A tryptophan sits on one of the helices of our target, offering a broad aromatic face and a ring NH that can donate a hydrogen bond. The target is a protein with a TetR-type helix-turn-helix domain, and the sequence shown may be only part of it.

Here is the target: MTAPKRLTDRKREAILQAAITEFRASGFDITSMDKIAATAGVSKRTVYNHFPSKEELFTEILHKLWASIRARSDILYQPGLTLREQLRALLLAKLQLLADHNFLDLARVAIAATLHSPERAQYMVARMGEREEGLMVWIRAAAADGRLKPLDPDFAAQQLHGMLKTFAFWPQVTLNRPPLEAPEQQRIVESAIDMFLACYQA

And here is the starting binder, a helical miniprotein of 82 residues: MERLERFLRYLEERREAARGMNYNQLADLIFEIFEAYFSALKYYIRESRRNGEPPDSPEFRRFHEAYREVLEELRDLAEERQ

Predicted starting complex, target first:
């Protein structure tokens, strides 16, 4: 875990948090850099020194969003463990991310900011497509080890993601529903694993 | 391209169907349209890069505008029916 390194890093983070607060409250397009400065308790000059424009703030929001996703994608395939144990760890890590209030705030801001800007929508999608997804990587490795039937790893990963996001992501970001509680998370994870292994286990 | 035109027809069909929907059905439809849009956009960007074409094109802007209009209309309807 890394803490903010210096005073200027802490000012930068405070400005970003103020921006997220204002974007959530008033919308990305309406919120001014002046309002962000006021909320952060810093001068306009200080805001512009860190973020020359709202587009730079959007870029940083996406950076933090993807960094959060990466932090949950480091579980590698291990031949010596059961498929269920490994899938459980992967899927629970994903659900824990989706229950994180800060992650949901970033996601809501990012999605809303794309609505009136085709450039931001393209940028967001292009950045998403630059990375191999961790579950897909795990599936490919399990298949290469002979533990799964022949499959398309990207398609299979999307099936698993869909089973989780229907309950744990889209209601929260589109309807502002609360994050799922642990018993429901467990139920969804075990059901998704049951369906996946019934279809794909060799 | 053909995927963009297919998405536009899909949007028109959903816009028409939305007239009779209650709040929960509209919320589900908004979710469906979010997924459809970003899936189509992912494909469009990939193909544009493969062809050496800029992804910001008149076709894409028409596609995005249609998506925005339908989403705003559906959110207005959902608000009315809450």
């Amino acid at each position: 875990m890394t803490a903010p390194k210096r005073l200027t890093d802490r000012k930068r983070e405070a400005i970003l948090q103020a921006a997220i607060t204002e974007f959530r409250a008033s919308g990305f397009d309406i919120t001014s850099m002046d309002k962000i400065a006021a909320t952060a308790g810093v001068s306009k000059r200080t805001v512009y020194n860190h973020f020359p424009s709202k587009e730079e703030l959007f870029t940083e929001i996406l950076h933090k969003l993807w960094a959060s996703i990466r932090a949950r994608s480091d579980i590698l395939y291990q031949p010596g463990l059961t498929l269920r144990e490994q899938l459980r760890a992967l899927l629970l890590a994903k659900l824990q991310l989706l229950a994180d209030h800060n992650f949901l705030d970033l996601a809501r801001v990012a999605i809303a900011a794309t609505l009136h800007s085709p450039e931001r929508a393209q940028y967001m999608v292009a950045r998403m497509g630059e990375r191999e997804e961790g579950l897909m990587v795990w599936i490919r490795a399990a298949a290469a080890d002979g533990r799964l039937k022949p499959l398309d790893p990207d398609f299979a990963a999307q099936q698993l993601h869909g089973m989780l996001k229907t309950f744990a992501f889209w209601p929260q970001v589109t309807l502002n529903r609360p994050p799922l509680e642990a018993p429901e998370q467990q139920r969804i994870v075990e059901s998704a694993i049951d369906m996946f292994l019934a279809c794909y286990q060799a | 391209m053909e995927r963009l035109e297919r998405f536009l027809r899909y949007l028109e069909e959903r816009r028409e169907a939305a007239r009779g929907m209650n709040y929960n059905q509209l919320a589900d439809l908004i979710f469906e349209i979010f997924e459809a849009y970003f899936s189509a956009l992912k494909y469009y960007i990939r193909e544009s890069r493969r062809n050496g074409e800029p992804p910001d094109s008149p076709e894409f802007r028409r596609f995005h505008e249609a998506y925005r209009e339908v989403l705003e209309e559906l959110r207005d309807l959902a608000e009315e029916r809450q």

Every structure and every shift in binding you will hear about was computed, and none was measured. A script chose the changes, and each trial was built on the running best and compared with it. The starting design had no reliable predicted placement on the target.

## Trial 1: P55A

We began with the binder's Pro55, in the loop between its second and third helices, which had no contacts we could trust. In the P55A variant, the predicted interaction with the target was about the same. Ala55 formed a backbone hydrogen bond to the target's Gln122, but that brought no clear benefit, and the starting design stayed.

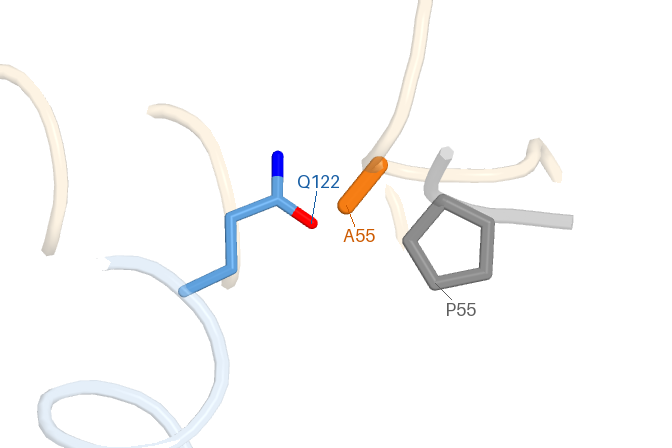
P55A is shown near the target's Gln122, with the old side chain in gray, the new one in orange and target residues in blue. Dashes in these pictures mark polar contacts in a single prediction; the text follows the consensus of the predictions, so the two can differ.

## Trial 2: F31Y

F31Y added a hydroxyl to the binder's Phe31, on the second helix, again with no known partners. The prediction was a probable wash. The variant still had no dependable placement, so we learned little about this position, and the change was dropped.

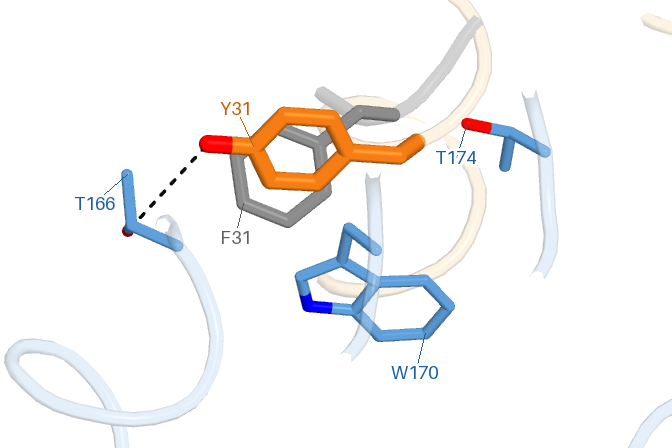
F31Y is shown with the target's Thr166, Trp170 and Thr174.

## Trial 3: A78Y

A78Y put a large aromatic side chain in place of Ala78, which lay near the end of the binder's third helix and had no established contacts. Checked in silico, it looked like a major upgrade, and it became the running best.

The binder now had a credible position. Tyr78 rested against the target's Leu175 and hydrogen-bonded to its Arg177. Tyrosine pairs a hydrophobic ring with a polar tip, which plausibly suited a leucine and an arginine that alanine was too short to engage.

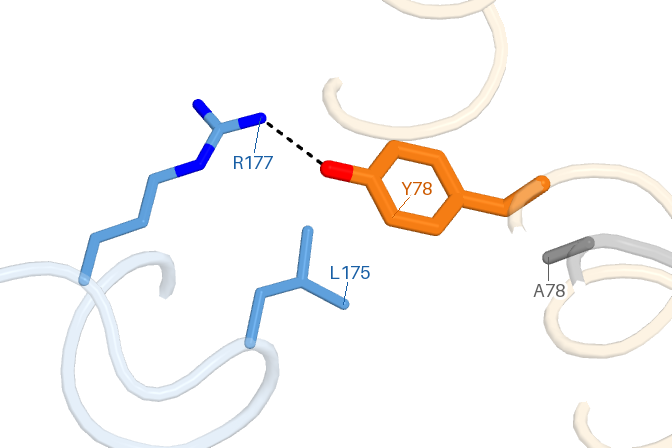
A78Y is shown with the target's Leu175 and Arg177.

## Trial 4: E35I

The binder's Glu35, on the second helix, formed a salt bridge with the target's Lys165, and both lay against and hydrogen-bonded to its Trp170. In the E35I variant, the predicted interaction was greatly weakened. The binder lost its defined placement, and we kept Glu35. Isoleucine can neither pair with a lysine nor accept a hydrogen bond, so the likely lesson was that this spot called for more than hydrophobic bulk.

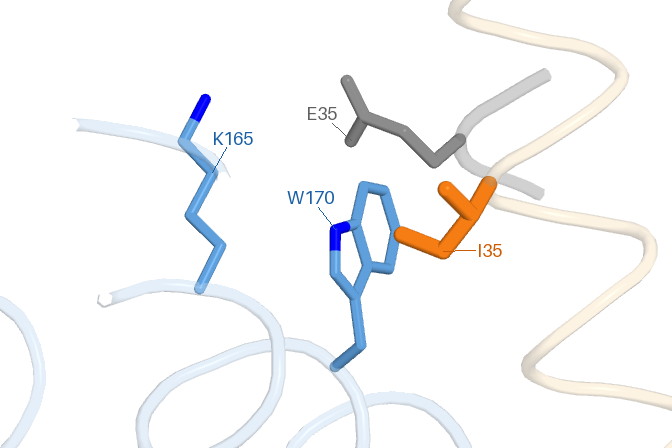
E35I is shown with the target's Lys165 and Trp170.

## Trial 5: R6E

R6E reversed a charge on the binder's first helix, where Arg6 had no persistent contact with the target. The computed verdict was a probable improvement, and R6E joined A78Y in the running best.

Glu6 made no lasting contact either, although elsewhere the binder's Lys42 gained a salt bridge to the target's Asp154. The effect was presumably indirect, and the contacts did not explain how it arose.

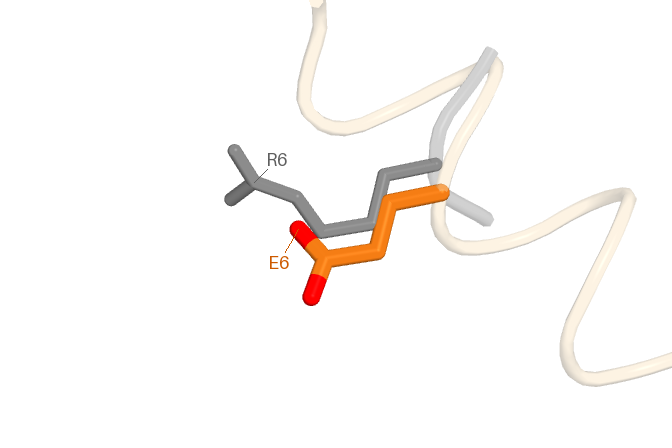
R6E is shown, with no target residue close enough to draw.

## Trial 6: R75N+Y78H

Both changes fell on the binder's third helix. Arg75 had hydrogen-bonded to the backbone of the target's Thr174, while Tyr78 had engaged Leu175 and Arg177. In silico, the pair looked like a severe downgrade, and it was discarded.

No reliable placement remained. Both replacements were shorter and may have fallen short of their partners, but we could not divide the blame between them.

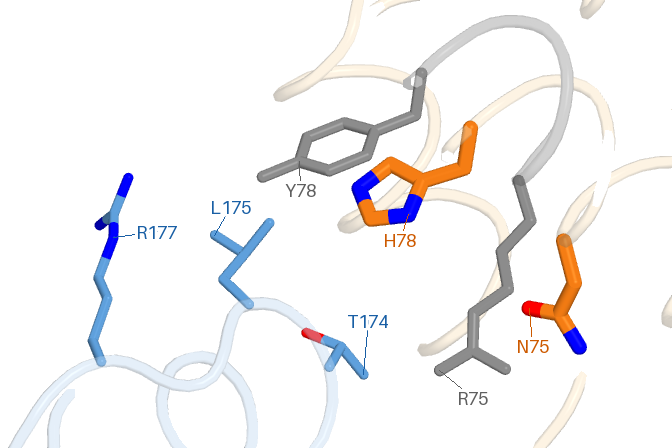
R75N+Y78H is shown with the target's Thr174, Leu175 and Arg177.

## Trial 7: A27D

The binder's Ala27, on the second helix, only grazed the target's Leu175 and Arg177. In the A27D variant, the modelled interaction was much weaker, so alanine stayed.

You might have expected a salt bridge to Arg177, but the binder no longer settled in a definite position. Perhaps aspartate crowded the spot, or put a charge too close to the leucine.

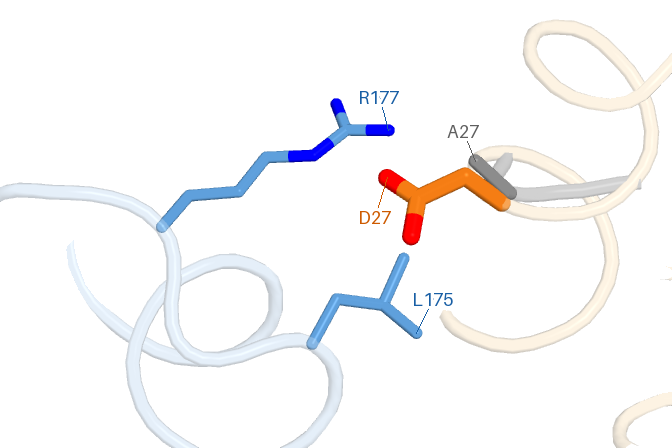
A27D, laid onto the earlier design's pose, is shown with the target's Leu175 and Arg177.

## Trial 8: F34D

The binder's Phe34, further along that helix, nestled against the target's Ile111, Trp170 and Thr174. For F34D, the prediction was a probable impairment, and a large one, so the running best stood.

The placement became uncertain again. Aspartate is short and costly to take out of water, which probably made it a poor match for this largely nonpolar patch.

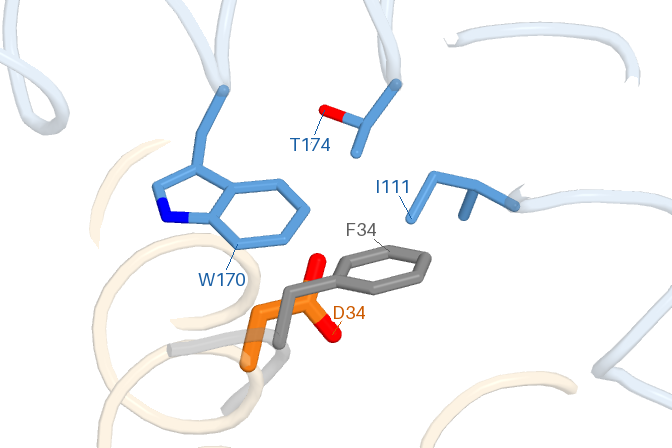
F34D, laid onto the earlier design's pose, is shown with the target's Ile111, Trp170 and Thr174.

## Trial 9: F31M+H64Y

In the running best, Phe31 lay against the target's Trp170, Pro171 and Leu175. His64, on the binder's third helix, touched the target's Leu115 and Pro118 and hydrogen-bonded to the backbone of Thr114 and Leu115. The computed check of F31M+H64Y showed a steep downgrade, and neither change was kept.

The variant had no trustworthy placement. Methionine gave up a flat ring, and tyrosine could hardly reproduce histidine's hydrogen-bond geometry. Either might have been responsible.

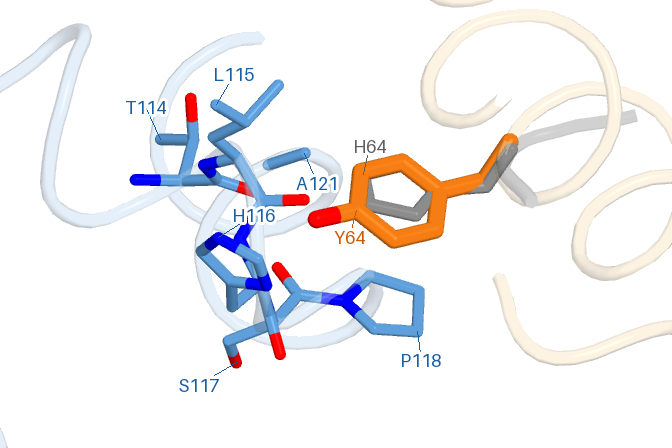
H64Y, laid onto the earlier design's pose, is shown with the target's Thr114, Leu115, His116, Ser117, Pro118 and Ala121.

## Trial 10: A27M

A27M returned to the binder's Ala27 and its glancing contact with the target's Leu175 and Arg177. In this variant, the predicted interaction was sharply weakened, and alanine stayed again.

The binder once more lacked a defined position. Since a charged and a hydrophobic replacement had both fared badly, the simplest inference was that there was little room here.

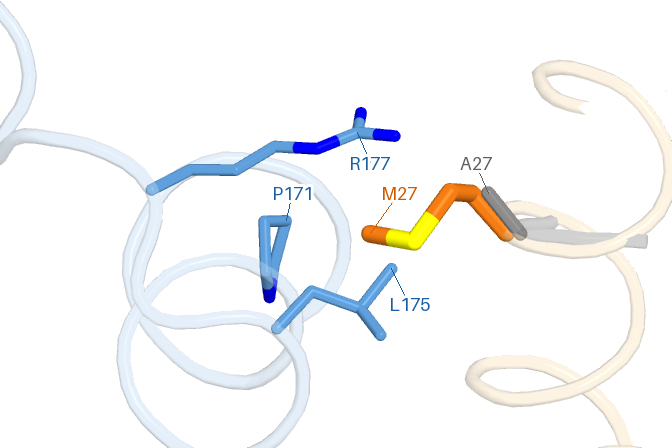
A27M, laid onto the earlier design's pose, is shown with the target's Pro171, Leu175 and Arg177.

## Trial 11: F31Y+F34H

This trial altered neighboring rings on the binder's second helix. Both leaned on the target's Trp170, with Phe31 also reaching Pro171 and Leu175, and Phe34 reaching Ile111 and Thr174. The forecast was a probable heavy impairment, and the pair was set aside.

No convincing placement emerged. Both rings had become more polar, and their new groups may have lacked partners. F31Y had been neutral earlier, but in a design with no settled interface, so that result could not clear it here.

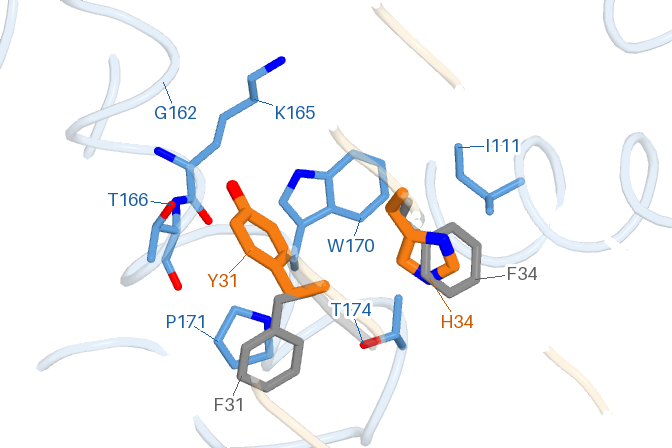
F31Y+F34H, laid onto the earlier design's pose, is shown with the target's Ile111, Gly162, Lys165, Thr166, Trp170, Pro171 and Thr174.

## Trial 12: Y44V+F60H

Tyr44, on the binder's second helix, just brushed the target's Gln122, while Phe60, on the third, sat against Pro118 and Gln122. Checked in silico, Y44V+F60H looked like a downgrade, and the running best was unchanged.

Val44 had no consistent contact, and His60 traded the ring's packing for a hydrogen bond to Gln122. The binder's Arg49 gained packing and a backbone hydrogen bond with the target's Ala126. However, its Lys42 lost the salt bridge to Asp154, and its His64 and Tyr67 stopped packing against Leu115. The pair seemed to have shifted the binder, giving up more than it gained.

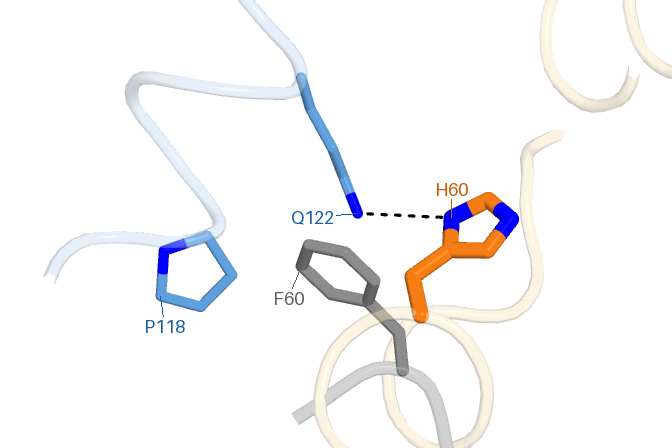
F60H is shown with the target's Pro118 and Gln122.

## Trial 13: I30Q+F60Q

Glutamine replaced the binder's Ile30, a second-helix residue that lightly touched the target's Thr174 and Leu175, and also Phe60, beside Pro118 and Gln122. In this variant, the computed interaction was far weaker, and we kept both originals.

The placement was no longer reliable. Losing hydrophobic surface could have hurt the interface or the binder's own core, and the trial did not separate the two changes.

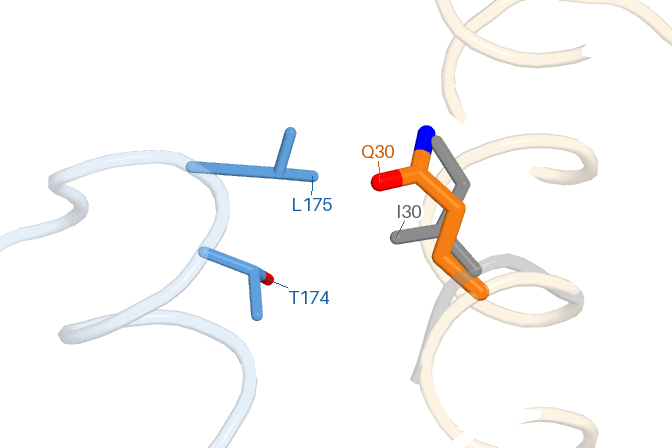
I30Q, laid onto the earlier design's pose, is shown with the target's Thr174 and Leu175.

## Trial 14: F34Q+K42R

Both changes lay on the binder's second helix, where Phe34 had contacted the target's Ile111, Trp170 and Thr174, and Lys42 had paired with Asp154. The prediction was a probable improvement, and both entered the running best.

Gln34 gave up Ile111 but still lay against Trp170 and Thr174, adding a hydrogen bond to the threonine. Arg42 kept the salt bridge and also packed against the target's Val125 and Gln158. Glutamine is neutral and longer than aspartate, and more flexible than histidine, which may explain why it could be accommodated here. Neither change was tested alone, so the credit belonged to the pair.

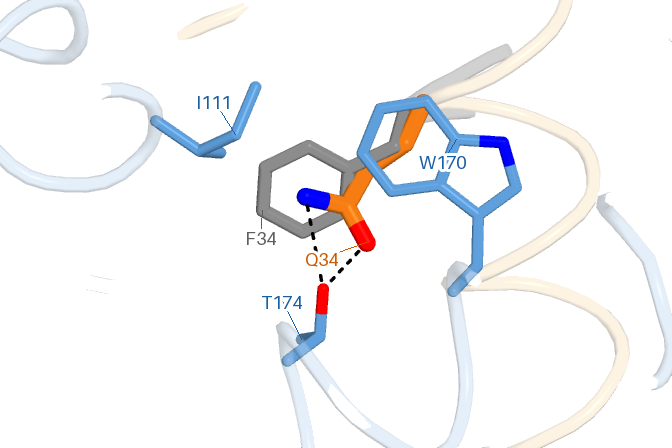
F34Q is shown with the target's Ile111, Trp170 and Thr174.

## Trial 15: Y37F+H64F

Tyr37, on the binder's second helix, made only marginal contact with the target's Ala121. His64 touched Leu115 and Pro118 and hydrogen-bonded to the backbone of Thr114 and Leu115. In silico, Y37F+H64F looked like a large downgrade, and it was not carried forward.

The binder lost its clear placement. Phenylalanine's side chain cannot make histidine's hydrogen bonds, which fitted the earlier result with tyrosine at position 64, though both trials included a second change.

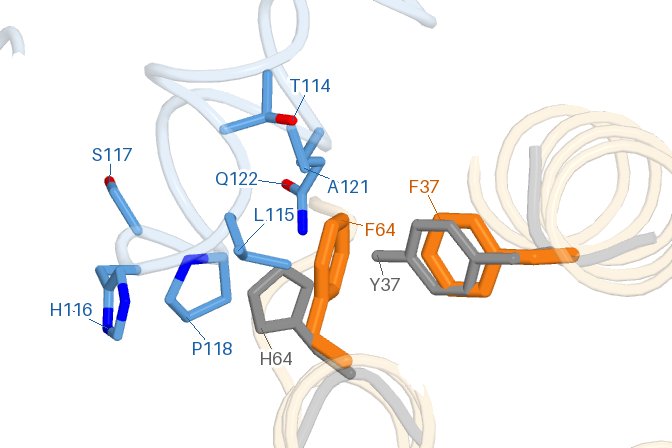
Y37F+H64F, laid onto the earlier design's pose, is shown with the target's Thr114, Leu115, His116, Ser117, Pro118, Ala121 and Gln122.

## What this target wants

The overall best came from trial 14 and carried R6E+F34Q+K42R+A78Y. It was predicted to bind far better than the start, with a confidently modelled interface.

Its sequence was: MERLEEFLRYLEERREAARGMNYNQLADLIFEIQEAYFSALRYYIRESRRNGEPPDSPEFRRFHEAYREVLEELRDLYEERQ

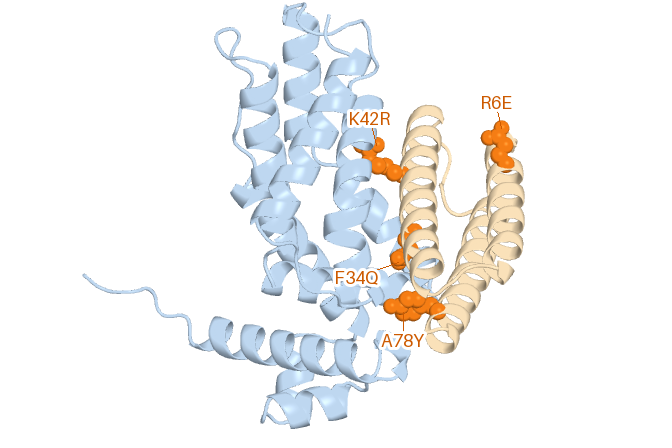
The final complex is shown with the target in pale blue, the binder in pale orange and the side chains that differ from the start as orange spheres.

The binder's second and third helices carried the interface. Around the target's Trp170, the predictions favored phenylalanine at binder position 31 and glutamate at 35, which also reached Lys165. Position 34 accepted phenylalanine or, alongside Arg42, glutamine. The binder's Phe38, Leu41 and Ile45, never varied, covered the hydrophobic surface around the target's Val125, while its Arg42 and Arg46 paired with Asp154.

On the third helix, the predictions favored tyrosine at 78, the clearest single gain, which in the final model kept its contact with Leu175 but not its hydrogen bond to Arg177. On the evidence of paired changes, they also favored phenylalanine at 60 against the target's Pro118, and histidine at 64 and arginine at 75 for hydrogen bonds to the target's backbone.

They argued against enlarging the binder's Ala27, putting aspartate at 34, or trading Glu35 for a purely hydrophobic side chain. What they favored overall was close nonpolar packing, with polar groups placed where the target offered them a partner.